A helical minibinder against a Tim44-like domain

The starting design was an 83-residue minibinder modelled against a Tim44-like domain-containing protein from Alphaproteobacteria.

Target sequence: MNDKSFSEESFLKGAKKAFKIIVSSYKENNINEARNLLSPKVFDAFQGETSLGGNNLKSFQITELKASVIKIEVIKKIAKIKVLFESSQRSLFEKKTETLNVKDIWTFEKIIESNNPNWVLAEVTTE

Starting binder: SKYLSEEEKQAQMDELLIIEIILDTKDPKKAQEIFKSKYPNLSEESKKRLKENFEEFLEYYKEDEENYKENIEIVEKVLEVYN

Predicted complex (target, then binder):
């Protein structure tokens, strides 16, 4: 029992941490802080998006976060884990507070046998 | 999960860990010993998926044998366990 839940539990602990860093960095227009967690493709995509209303954001908080693994693949040298995140996100603007319930499907990738043991976010889909 | 039971998720996470351990050994004999130790406890589905993964790795590595000689030896030794 402990060995089975340890592997997924250990991965999701890291994935939730990455989610918090990436989403907060994106919302605060500071995606460079999350660069090491992103593939070049995803980093370029996030850096190219400009939040039209983001300059008036005073604070951002993820108030609830659930994560579950929904797909696991190994294709040649690449391990891929697809994660469903369900979060409640609170944004404080100058004149209002917004709370959204968000579902995100993120694919993390790792190159097997690479010297870099870290997973990176390589694909995003927002539902 | 939409597709996987909790048991299936754990099995596939275990399979991924096995692959990582095997390829990180850098030692064909040690890799085989490790896989032999895990093999009896694997489900038939896990054994099948792992075999397919190792066969794909072998194909990939053989496209550039000069750079992957050690990896080829590792995967070949591990595949012998299925005999």
């Amino acid at each position: 029992m402990n060995d089975k839940s340890f592997s997924e539990e250990s991965f999701l602990k890291g994935a939730k941490k990455a989610f918090k860093i990436i989403v907060s960095s994106y919302k605060e227009n500071n995606i460079n802080e999350a660069r090491n967690l992103l593939s070049p493709k995803v980093f370029d995509a996030f850096q190219g998006e400009t939040s039209l209303g983001g300059n008036n954001l005073k604070s951002f908080q993820i108030t609830e976060l659930k994560a579950s693994v929904i797909k696991i693949e190994v294709i040649k040298k690449i391990a891929k884990i697809k994660v469903l995140f369900e979060s409640s996100q609170r944004s404080l603007f100058e004149k209002k507070t917004e709370t959204l319930n968000v579902k995100d499907i993120w694919t993390f990738e790792k190159i097997i046998e690479s010297n870099n043991p870290n997973w990176v976010l390589a694909e995003v889909t927002t539902e | 999960s939409k597709y996987l039971s909790e048991e299936e998720k754990q099995a596939q996470m275990d399979e991924l860990l096995i692959i990582e351990i095997i390829l990180d050994t850098k030692d064909p004999k040690k890799a085989q010993e490790i896989f032999k130790s895990k093999y009896p406890n694997l489900s038939e589905e896990s054994k099948k998926r792992l075999k397919e993964n190792f066969e794909e790795f072998l194909e990939y590595y053989k496209e550039d044998e000069e750079n992957y000689k050690e990896n080829i030896e590792i995967v070949e030794k591990v595949l012998e366990v299925y005999n």

The binder's first helix lay across a largely nonpolar surface. Its M13 sat among target S7, F11, I72 and I81, its L16 against target A79 and W119, and its I19 against target I112. Salt bridges flanked this strip, from binder K9 to target E8 and from binder E20 to target K110. The third and fourth helices met the target loops bearing K77 and E113. All structures and outcomes described here were computed, so each verdict reflects a predicted interface and not a measured affinity.

Each round mutated the template, the best design up to that point. Round 1 tried L4F+Q12K+M13N, which was predicted to bind more weakly. Binder L4 had only grazed the target, while Q12 had rested on target I72 and M13 had occupied the nonpolar patch. The variant could not be placed reliably. Putting a polar asparagine in that patch was a plausible cost, though the three effects were not separated.

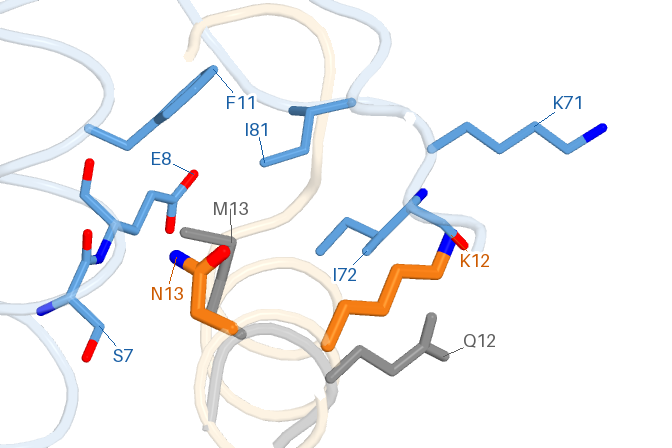
M13N and Q12K, overlaid on the template's pose near target F11, I72 and I81, with old side chains gray, new ones orange and target residues blue. Each close-up shows one of several predicted models, with close polar atoms joined by dashes; a bond that most other predictions lack is treated as absent in the text.

In round 2, K9R also gave weaker predicted binding. The lysine had paired with target E8 and donated a hydrogen bond to the backbone of target V69. Arginine keeps the charge, so its broader, flatter tip may have suited the site less well, but no dependable pose was available to confirm this.

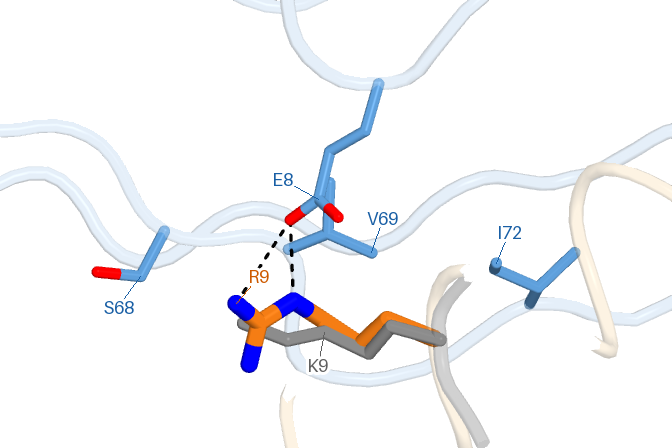
K9R beside target E8, S68, V69 and I72.

Round 3 introduced M13F, which was predicted to bind more tightly and became the template. The phenylalanine kept all the methionine's partners and added target E8 and V69. Its broad ring probably filled the hydrophobic site more completely, enough to outweigh the loss of binder K9's backbone hydrogen bond and of binder E20's packing against target K110.

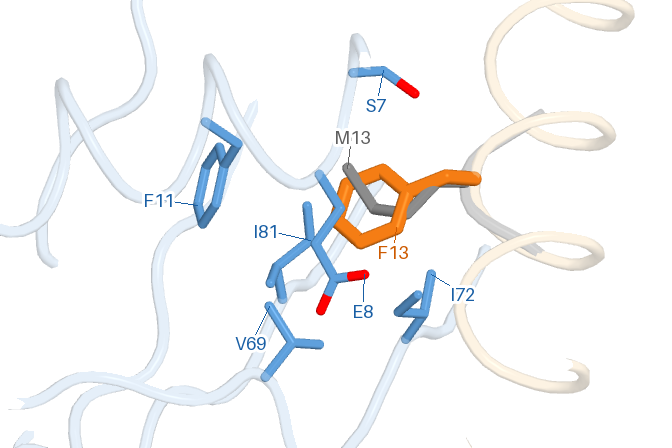
M13F among target S7, E8, F11, V69, I72 and I81.

With L4V+E6N+K9W in round 4, predicted binding became far weaker. Binder L4 had been marginal, and E6 had sat near the like-charged target E8, so neither seemed much to lose. Tryptophan, however, could not reproduce K9's salt bridge to target E8. That made K9W the likeliest cause, although the variant had no well-defined pose.

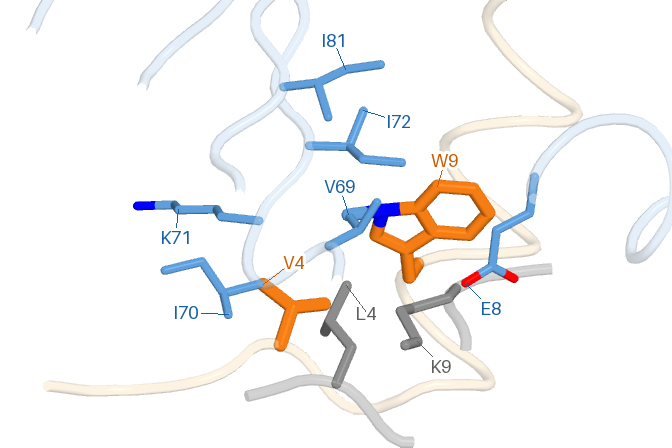
K9W and L4V near target E8, V69, I70, K71 and I72.

Round 5 combined F13A+Y60R, and the result was predicted to bind far more weakly. Alanine removed the ring from the patch around target F11, while arginine put a positive charge where the tyrosine had lain against target K76 and K77. An empty hollow and charge repulsion were both plausible, and the uncertain model could not distinguish them.

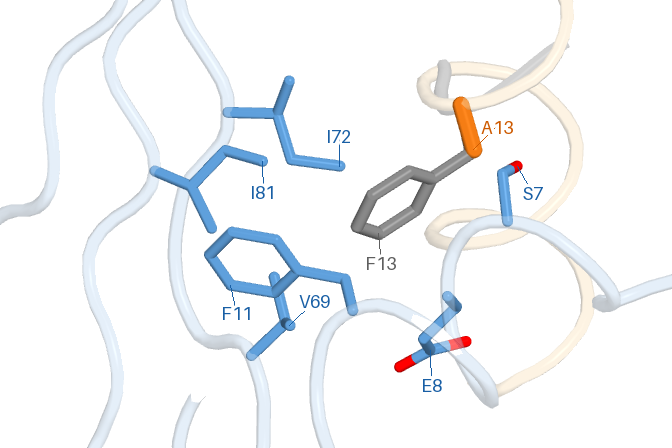
F13A, superimposed on the template's pose, with target F11, V69, I72 and I81.

Y3N+Q10I+E56L, in round 6, was likewise expected to bind far more weakly. Binder Y3 had leaned on target I70, Q10 had touched target K4 and hydrogen-bonded to the backbone of target S5, and E56 had skirted target V74 and K76. Losing an aromatic contact and a polar side chain at the rim may have mattered, but the new contacts could not be established.

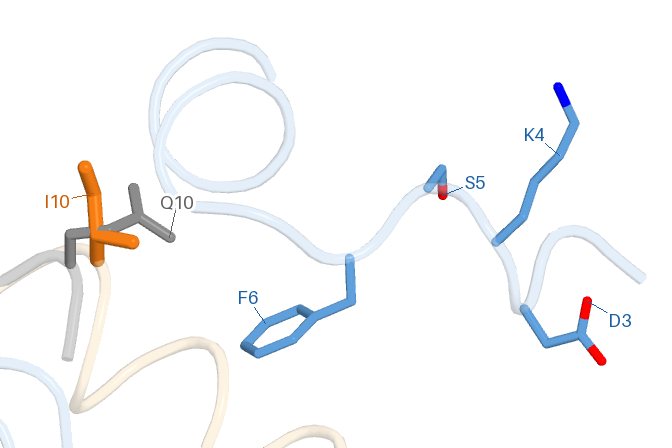
Q10I beside target D3, K4, S5 and F6.

Round 7 made the mutation L16I, which tightened predicted binding and was carried forward. Leucine had touched target A79, I112 and W119, whereas isoleucine touched target F6, V74 and A79. Nearby, binder K9 reached target I72, and binder Q10 gained contact with target S7 and a hydrogen bond to the backbone of target F6. Since leucine and isoleucine are isomers, the benefit presumably came from shape, with the earlier branch seating the helix differently.

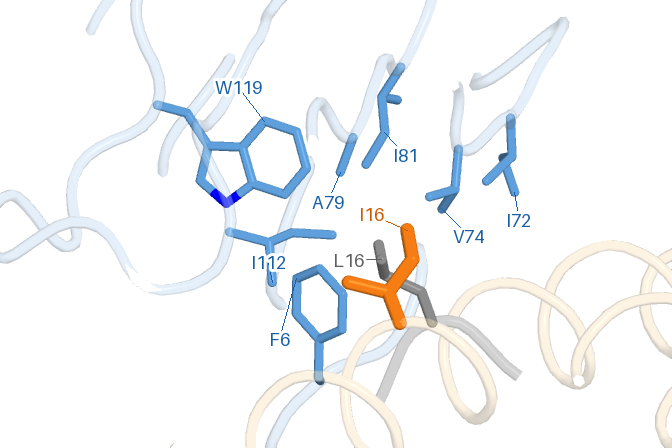
L16I among target F6, V74, A79, I112 and W119.

In round 8, Q10N+I19A+E20I was predicted to bind far more weakly. It shortened the glutamine that had bonded to target F6, trimmed the side chain covering target V74 and I112, and removed the acid paired with target K110. No reliable arrangement emerged, and any of these changes could have contributed.

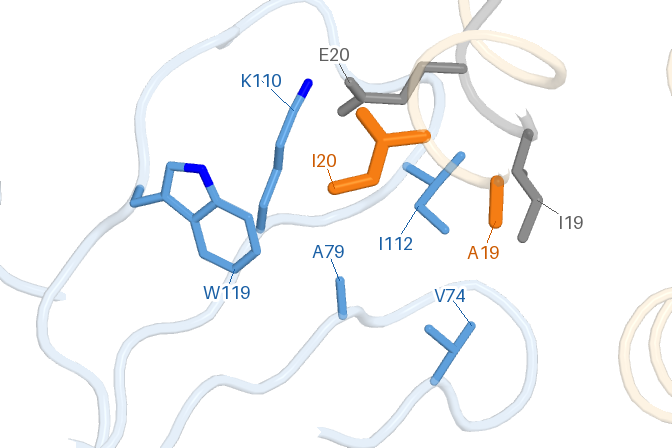
E20I and I19A near target V74, K110, I112 and W119.

Round 9 tested F13N alone, and computed binding was far weaker. The ring had by then been surrounded by target F6, S7, E8, F11, V69, I72 and I81. A small amide covers little of such a surface and is costly to take out of water, which probably explained why the variant found no convincing position.

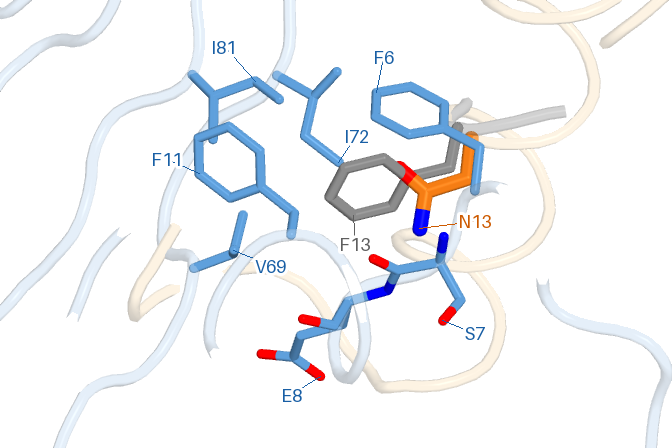
F13N, overlaid on the template's pose, among target F6, F11, V69, I72 and I81.

The mutation in round 10, E6R, was predicted to bind more tightly and entered the template. The glutamate had been close to target E8, while the arginine made no lasting contact with the target. The gain therefore seemed to come from relieving repulsion between two acids, with no new salt bridge needed.

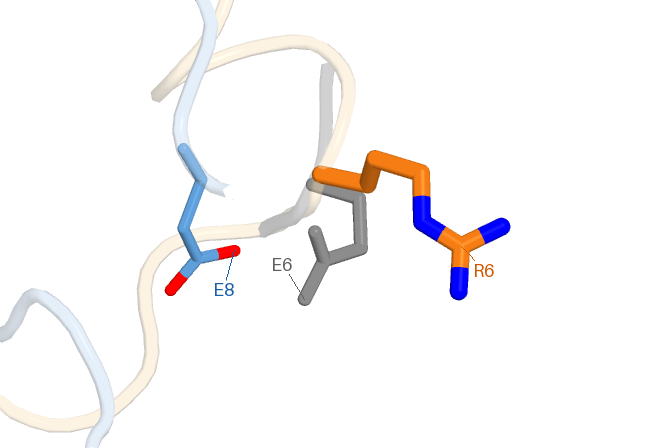
E6R and target E8.

Round 11 tried I16V, which weakened predicted binding. Isoleucine had spanned target F6, V74 and A79, but valine reached only F6, and a new contact between binder E20 and target I112 did not compensate. Valine branches like isoleucine but is one carbon shorter, so the site appeared to reward reach as well as branching.

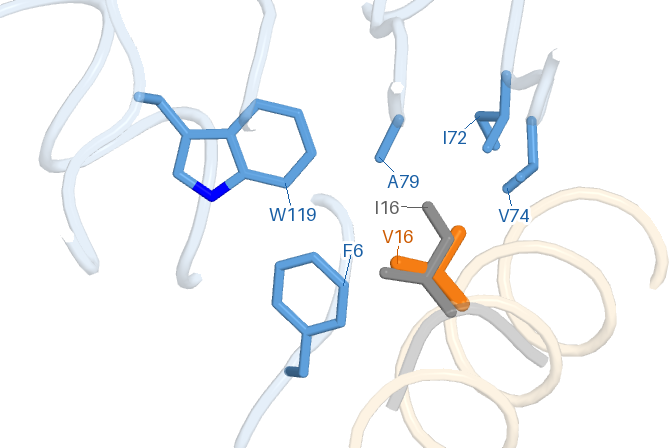
I16V near target F6, I72, V74, A79 and W119.

F13S followed in round 12 and was predicted to bind far more weakly. The serine variant could not be positioned with confidence. Like asparagine, serine is small and polar, and it presumably left bare the hydrophobic surface that the ring had covered around target F11, I72 and I81.

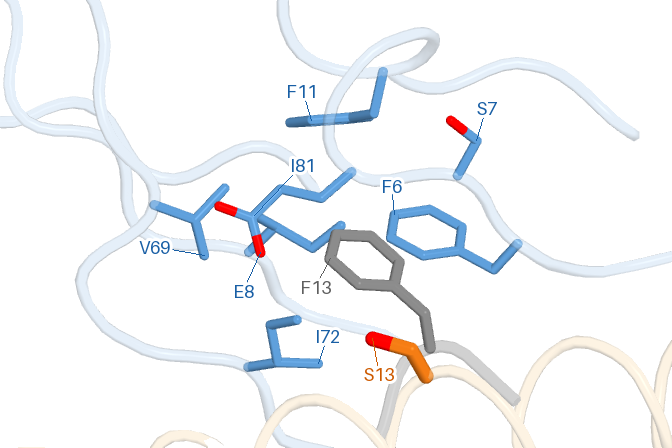
F13S among target F6, F11, V69, I72 and I81.

In round 13, Q12V made predicted binding far weaker. The glutamine had simply rested against target I72, a neighbor that might seem to suit valine, and the variant gave no trustworthy pose. The contacts did not explain so large an effect, though valine's short reach and poor helix-forming tendency were possible causes.

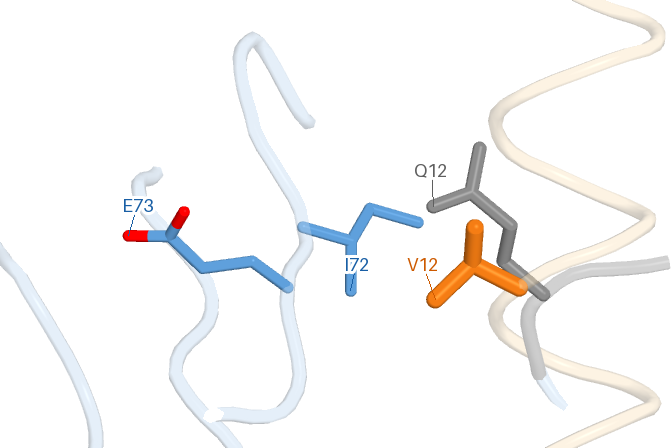
Q12V beside target I72 and E73.

Round 14 tested L17V, which was predicted to bind about as tightly as the template and was not kept. Leucine had only brushed target F6, and valine made fuller contact with it. This edge position apparently accepted either nonpolar side chain, and an added contact did not by itself bring a gain.

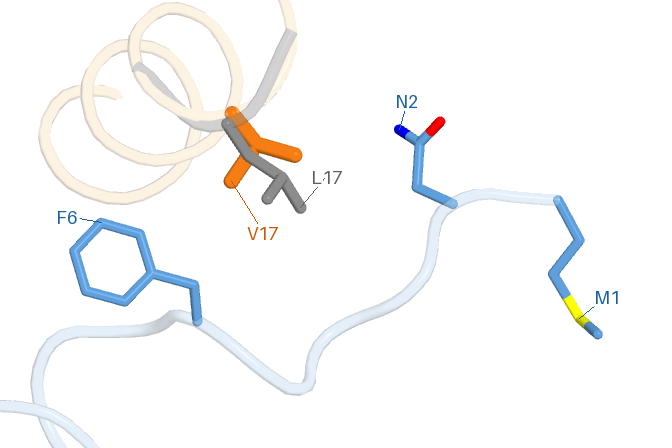
L17V near target M1, N2 and F6.

For I19L+F57M in round 15, the prediction was tighter binding, and both mutations were retained. Binder L19 kept the same partners, target V74 and I112. Binder M57 stayed against target K76 and K77 and also reached I112, perhaps because a flexible chain could go where a rigid ring could not. Binder Y60 gained contact with target K76, and binder Y68 a hydrogen bond to target K77. Neither mutation was tested alone.

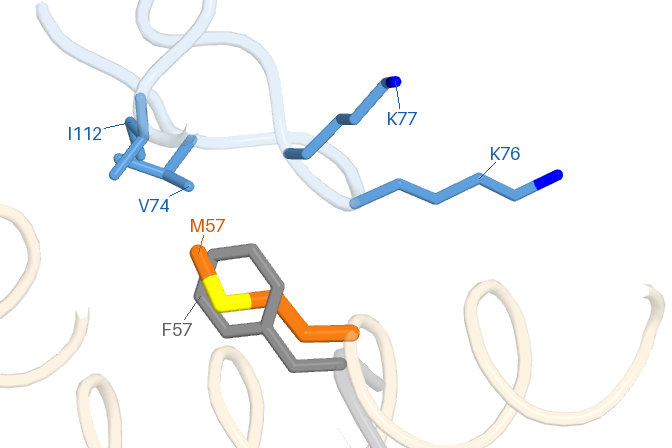
F57M among target V74, K76, K77 and I112.

Round 16 brought E20M+D24Q+N71Q, which was predicted to bind more tightly and became the template. Binder M20 gave up the salt bridge to target K110 but lay against that lysine and target F6 and I112. Where binder D24 had made no steady contact, the longer Q24 hydrogen-bonded to the backbone of target I112 and S114 and touched E113. Binder Q71 exchanged a hydrogen bond to target E113 for packing, while binder L23 and Y61 gained contact with target I112 and K77, respectively. Together, broader packing and the new backbone bonds seemed to outweigh the polar interactions lost.

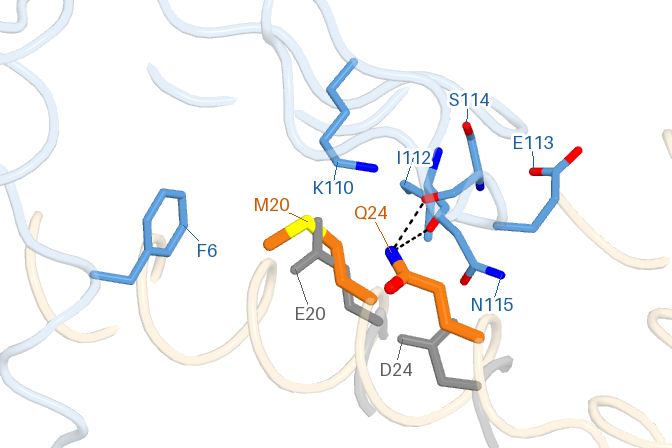
E20M and D24Q beside target F6, K110, I112, E113 and S114.

In round 17, M20S+M57V was predicted to bind more weakly. Serine formed a hydrogen bond to the backbone of target I112 but surrendered the methionine's packing. Valine kept target K76 and K77 but fell short of I112. Binder I16, Y61 and Q71 also lost contacts, suggesting that the two shorter side chains together loosened the surrounding interface.

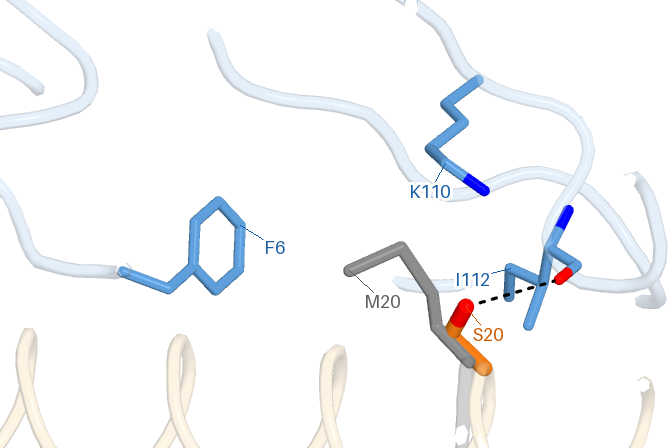
M20S near target F6, K110 and I112.

The best design was therefore that of round 16, carrying E6R+M13F+L16I+I19L+E20M+D24Q+F57M+N71Q. Its interface was confidently modelled, and it was predicted to bind far more tightly than the starting design.

Final binder: SKYLSREEKQAQFDEILILMIILQTKDPKKAQEIFKSKYPNLSEESKKRLKENFEEMLEYYKEDEENYKEQIEIVEKVLEVYN

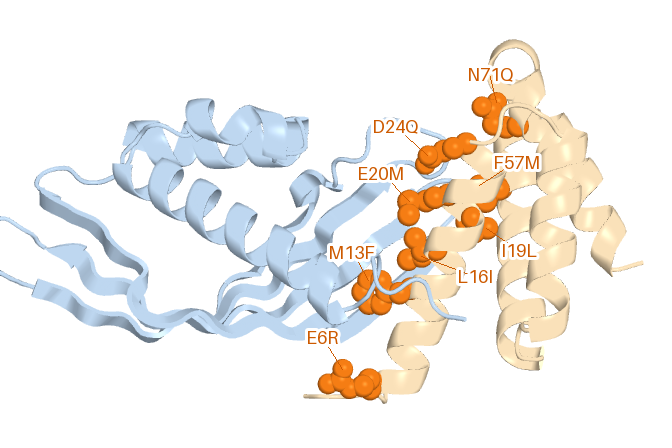
The final complex, with the target pale blue, the binder pale orange and side chains that differ from the start as orange spheres.

For this target, the predictions favored a nonpolar stripe along the binder's first helix. Phenylalanine at position 13 anchored it among target F11, V69, I72 and I81, and isoleucine at 16 did better than leucine or valine. Leucine at 19 and methionines at 20 and 57 gathered around target I112, although these were favored only as parts of combined mutations.

Around that stripe, the favored binder had lysine at 9 to pair with target E8, glutamine at 12 against target I72, and glutamines at 10 and 24 to bond with the target's backbone. Its tyrosines at 60, 61 and 68 engaged the target loops bearing K77 and E113. The predictions argued against small or polar residues at binder position 13, arginine at 9, valine at 12 or 16, shortening 20 and 57 together, and an acid at 6 facing target E8.